The target is a DUF465 domain-containing protein from Bradyrhizobium.

Target sequence: MDRTSIYDELSRVEREVVAAERQLAEQERLVLDLKREGQPIASAEKELERLRERQRQRDQDRQRLLSLLQP

Starting binder sequence: MSEDLAKLLKEMKKEIKKLFLEMIKGSKTEEVKEAIYRGRRRVLKELEAAAKDPNSLEKLQELYKYAFIQLEAWEELLKEEE

Backbone model:
Amino acid sequence: MDRTSIYDELSRVEREVVAAERQLAEQERLVLDLKREGQPIASAEKELERLRERQRQRDQDRQRLLSLLQP
Amino acid sequence: MSEDLAKLLKEMKKEIKKLFLEMIKGSKTEEVKEAIYRGRRRVLKELEAAAKDPNSLEKLQELYKYAFIQLEAWEELLKEEE
């Protein structure tokens, strides 16, 4: 895989990572708001953990692509 | 780490911090600000790790180029909020 192709993939993955960081921040806020209102939080916490796991998977993909840039 | 490489890393980190600060100032919600802060931390850690590599100059230059790809992704997100 040439360097141009690696950077194209990194650009695509990075747009996904950035969108997910926003989702994570929004979901974290939702959990905090539910706690403040005395509402059940189990469903929101489960979704937060799902988002965190998907982001860890994207981070692994990023790290593999970055390793291909090493001389 | 050579003194020249340490100076280069310092200048790269300074530029990255400056650019991330402008995006944080321009963001509209605390959620987006927190997300951008996390992104900045990631970029800075990547540059620091690259500086420790045996081929550190080339690795650092590659990750600096990647850092701007990350900044462009954040800029695109912020433009969508407008």

All structures and outcomes here are computed predictions, untested by experiment.

## Design 1: A73D

Substituting A73D in the binder's third helix is predicted to weaken binding greatly. In the starting design, our reference for now, this alanine nestles against the target's E14, R15 and V18. The variant cannot be placed reliably, probably because aspartate brings extra bulk and a negative charge into a snug spot beside E14.

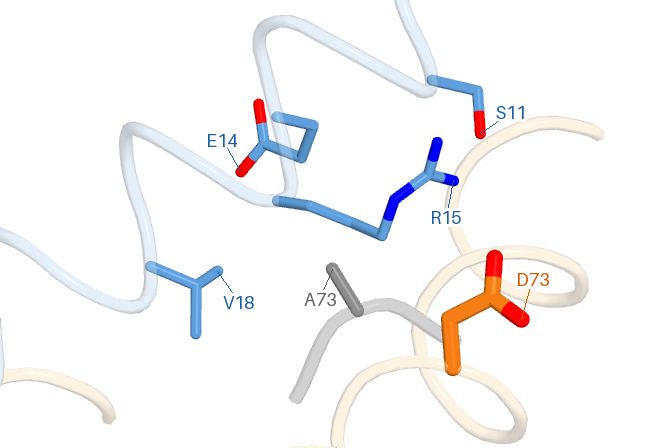
A73D overlaid on the reference pose near target S11, E14, R15 and V18, with the old side chain gray, the new one orange and target residues blue. Here and below, any dashes link polar atoms that lie close in one sampled model; the text goes by what most predictions agree on, which may be fewer bonds.

## Design 2: E81Y

E81Y, in the binder's tail, ranks far worse. The glutamate forms a salt bridge with target R22, which neutral tyrosine cannot reproduce. No dependable binding arrangement emerges, suggesting that the charge pair matters or that the ring fits poorly.

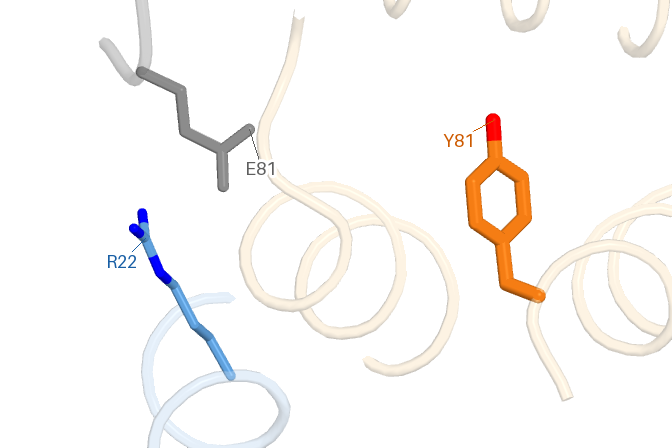
E81Y overlaid on the reference pose beside target R22.

## Design 3: Q70N

With Q70N in the third helix, the binder is predicted to bind worse. The glutamine rests against target E14. The shorter asparagine keeps that contact and adds a hydrogen bond, while binder Y66 and I69 also settle against E14. These gains leave the decline unexplained, and the reference stays.

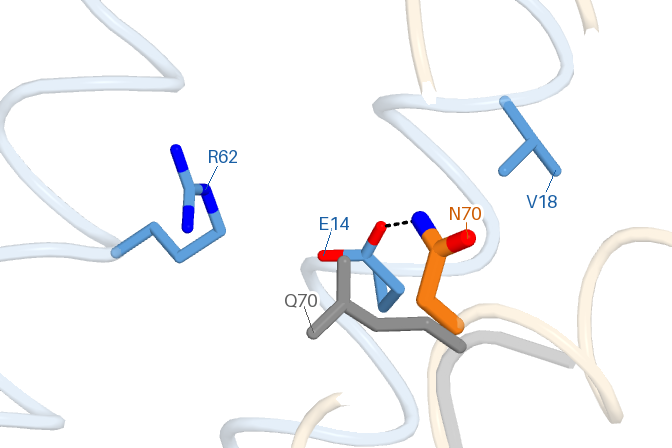
Q70N with target E14, V18 and R62.

## Design 4: I69T

The third-helix substitution I69T is predicted to be damaging. Isoleucine spans the target's Y7 and S11, whereas the smaller, more polar threonine reaches only S11. Binder E58 also loses touch with target P71. Giving up nonpolar contact with the Y7 ring is a plausible cause.

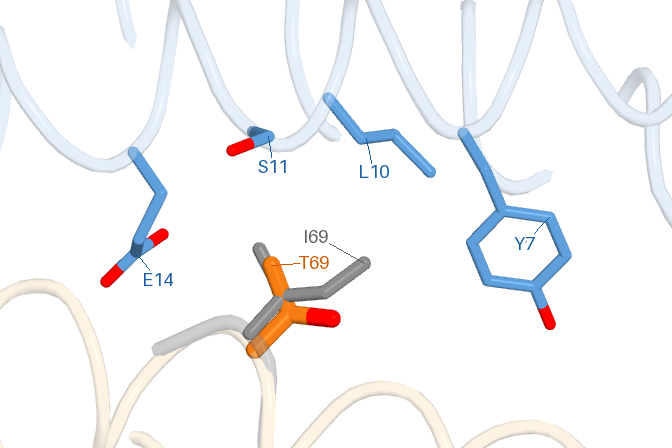
I69T with target Y7, L10, S11 and E14.

## Design 5: V32S

V32S, in the second helix, is predicted to be tolerated, ranking about level with the reference. Valine leans on target R22, which serine only grazes, and binder L77 picks up target A19. The valine contact seems dispensable, but the substitution is not kept.

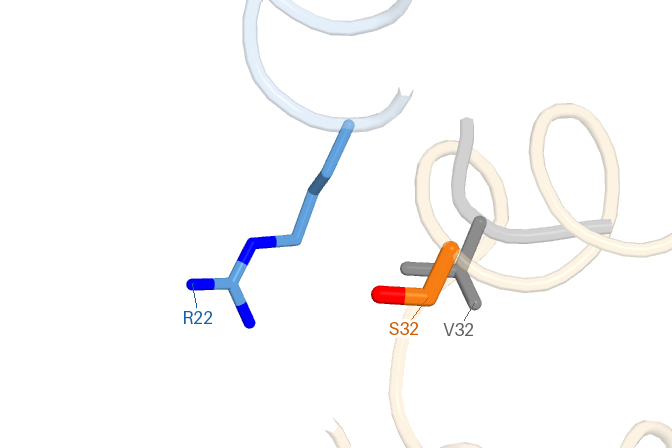
V32S beside target R22.

## Design 6: E62I

E62I in the third helix is predicted to strengthen binding. The glutamate makes a salt bridge with target R3 and hydrogen bonds to target Y7. Isoleucine trades these for packing against the target's L69 and Q70, while binder E58 takes over the bridge to R3. Binder Y66 and L77 also gain contact with target E14 and A19, respectively.

The likely benefit is that the binder gains hydrophobic contact while keeping a charge partner for R3. This design becomes the reference.

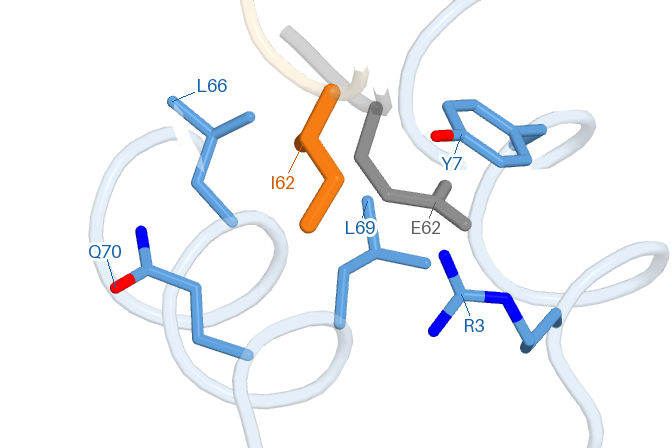
E62I with target R3, Y7, L66, L69 and Q70.

## Design 7: N55H

N55H, in the loop before the third helix, leaves predicted binding essentially unchanged. Asparagine only brushes target P71, and the histidine ring sits more fully against it. Extra contact at this edge apparently adds little, so N55 stays.

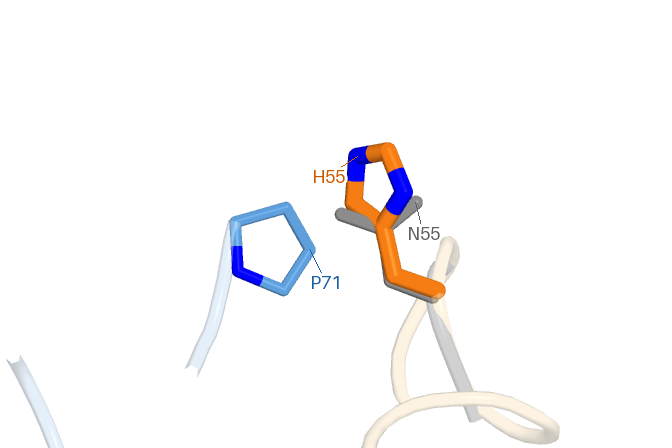
N55H beside target P71.

## Design 8: R42E and E46I

Together, R42E and E46I in the second helix are predicted to be severely damaging. In the reference, binder R42 lies against target R62 despite their like charges, and binder E46 forms a salt bridge with R62 and a hydrogen bond with target Q63.

The variant finds no convincing placement. Isoleucine cannot make those polar bonds, and glutamate at 42 may be repelled by target E14 and E21, but neither substitution can be blamed separately.

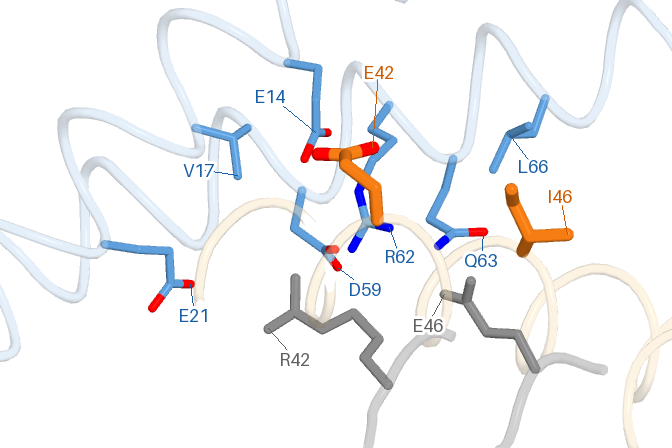
R42E and E46I overlaid on the reference pose near target E14, V17, E21, D59, R62, Q63 and L66.

## Design 9: K59N

The binder is predicted to bind better with K59N in its third helix. Lysine both touches target Q70 and hydrogen bonds to it, while asparagine keeps only the packing. The contacts do not explain the gain, though a shorter, neutral side chain may be easier to accommodate. K59N joins E62I in the reference.

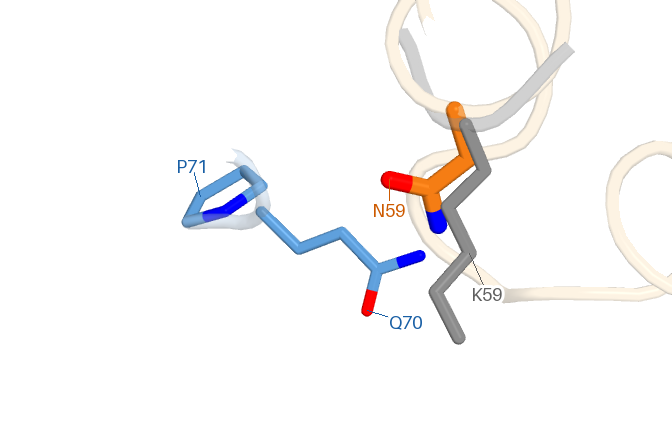
K59N with target Q70 and P71.

## Design 10: A35Q and E46D

Pairing A35Q with E46D in the second helix ranks worse. Glutamine touches target E21 just as alanine does, but the shorter aspartate loses the salt bridge to target R62. Binder E31 also loses its packing against target E26 and R29, and binder V32 against target R22. The broken bridge, the added bulk at 35 or both could be responsible, and neither substitution is kept.

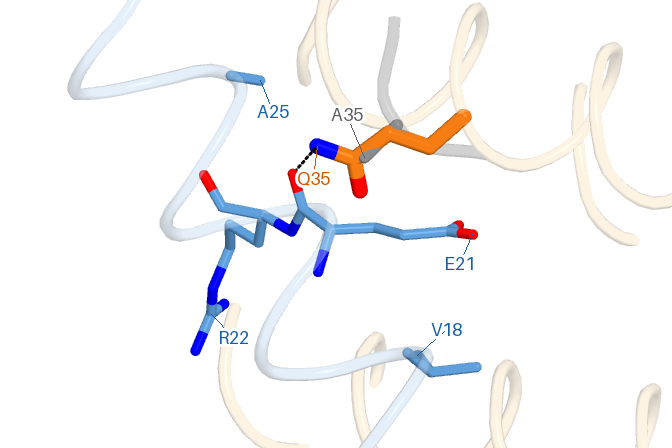
A35Q with target V18, E21, R22 and A25.

## Design 11: T29I

T29I, in the loop leading into the second helix, is predicted to weaken binding sharply. Neither residue makes lasting contact with the target, yet the binder docks differently. The cause may be indirect: threonine just before a helix often caps it with a hydrogen bond, which isoleucine cannot do.

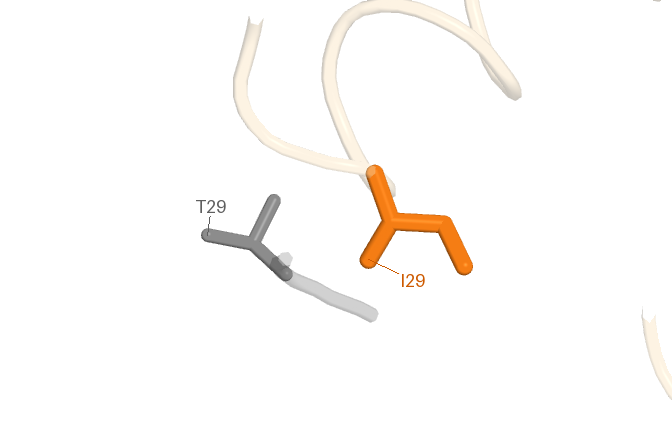
T29I with the old binder overlaid on the new pose and no target residue near enough to draw.

## Design 12: K65Q

K65Q in the third helix makes no appreciable difference to predicted binding. Both side chains lie along target Y7, and glutamine adds a hydrogen bond to it. The shared packing may be what counts, and the reference keeps its lysine.

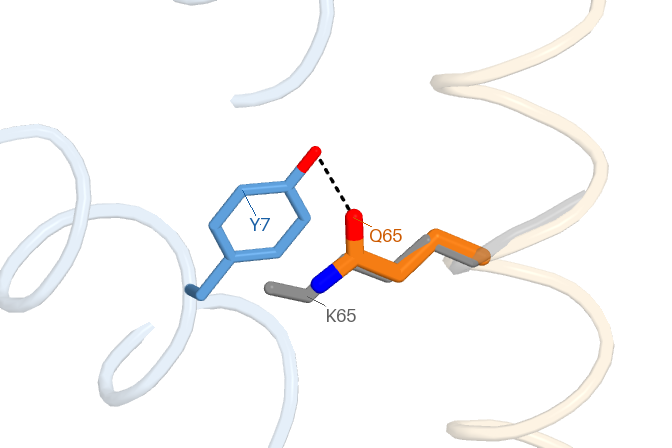
K65Q beside target Y7.

## Design 13: N59S and L77A

Combining N59S and L77A, toward opposite ends of the third helix, is predicted to weaken binding. Serine replaces asparagine's packing against target Q70 with a hydrogen bond. Alanine gives up leucine's contacts with target V18 and R22, leaving a backbone hydrogen bond to R22.

Elsewhere, binder W74 gains contact with R22 as V32 loses it, and binder Y66 hydrogen bonds to target R62. Lost hydrophobic cover is a reasonable suspect, although the two effects cannot be separated. Both substitutions are dropped.

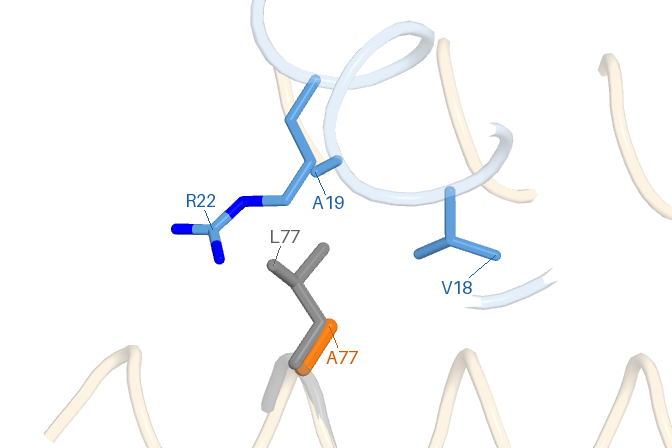
L77A with target V18, A19 and R22.

## Design 14: Y66F

Y66F, midway along the third helix, is predicted to bind worse. Tyrosine contacts the target's L10, E14, R62 and L66, and hydrogen bonds to E14. Lacking the hydroxyl, phenylalanine touches only target Y7 and L10, and binder A73 also loses contact with E14.

New hydrogen bonds from binder E46 to target Q63 and from binder Q70 to target E14 do not make up the difference. The hydroxyl seems to hold the ring where nonpolar and charged surfaces meet, so Y66 stays.

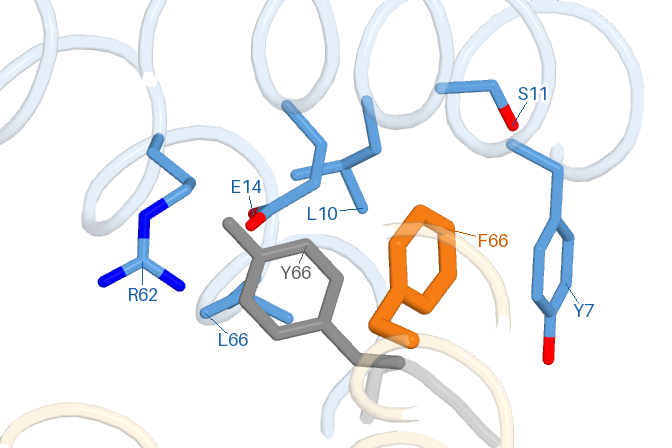
Y66F with target Y7, L10, S11, E14, R62 and L66.

## Design 15: I69N

I69N in the third helix ranks far worse than the reference. Isoleucine's contacts with target Y7 and S11 give way to a complex with no trustworthy arrangement. Taken with I69T, this suggests a need for a hydrophobic side chain, with the more polar asparagine costing more than threonine.

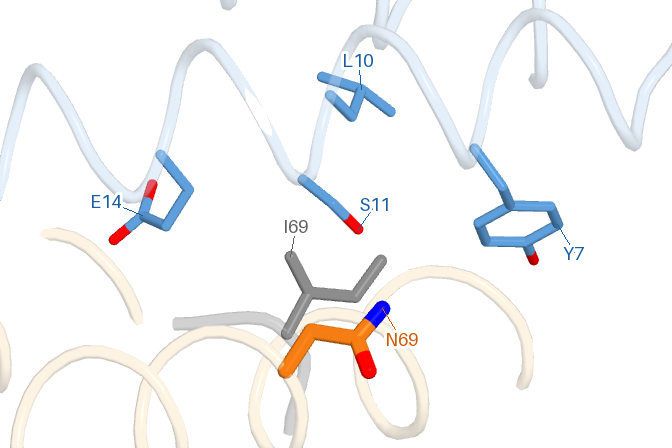
I69N with target Y7, L10, S11 and E14.

## Design 16: A6R and L63F

A6R in the first helix and L63F in the third are together predicted to be advantageous. Position 6 makes no persistent target contact with either residue. At 63, leucine scarcely reaches target Q70, whereas the larger phenylalanine rests against both Q70 and target L66. Binder N59 gains a hydrogen bond to target Q70, and binder I69 now reaches target L10.

Fuller hydrophobic packing is a plausible explanation, but an indirect contribution from A6R cannot be excluded. Both substitutions are carried forward.

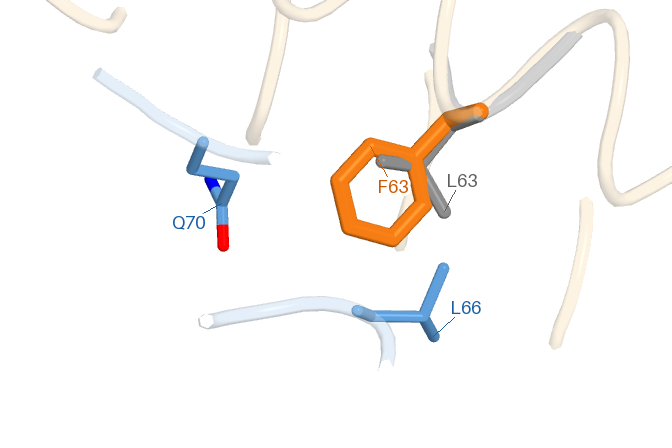
L63F with target L66 and Q70.

## What this target wants

The best design carries A6R, K59N, E62I and L63F. It ranks far better than the start, and its interface is predicted with confidence.

Final binder sequence: MSEDLRKLLKEMKKEIKKLFLEMIKGSKTEEVKEAIYRGRRRVLKELEAAAKDPNSLENLQIFYKYAFIQLEAWEELLKEEE

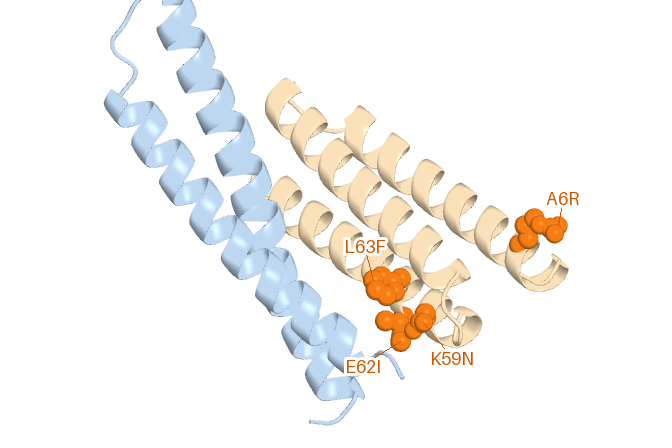
The whole final complex, with the target pale blue, the binder pale orange and side chains that differ from the start as orange spheres.

The predictions favor a largely hydrophobic face on the binder's third helix. Binder I62 and F63 cover the patch formed by target L66, L69 and Q70, with neutral N59 alongside. Binder Y66 supplies both a ring and a hydroxyl for target E14, I69 covers target Y7 and L10, and small A73 fits against target E14, R15 and V18. Binder W74 and L77 continue the face over target V18 and R22, though neither is varied alone. At binder position 70, glutamine is preferred to asparagine.

Around this face, the predictions favor keeping complementary charges, notably binder E81 for target R22 and, on the evidence of paired substitutions, R42 and E46 near target E14 and R62. Binder positions 32, 55 and 65 accept the alternatives tried.

The changes to avoid, by these predictions, are polar residues at binder position 69, aspartate at 73, removal of the Y66 hydroxyl, tyrosine at 81 and isoleucine in place of T29, even though that residue lies away from the target.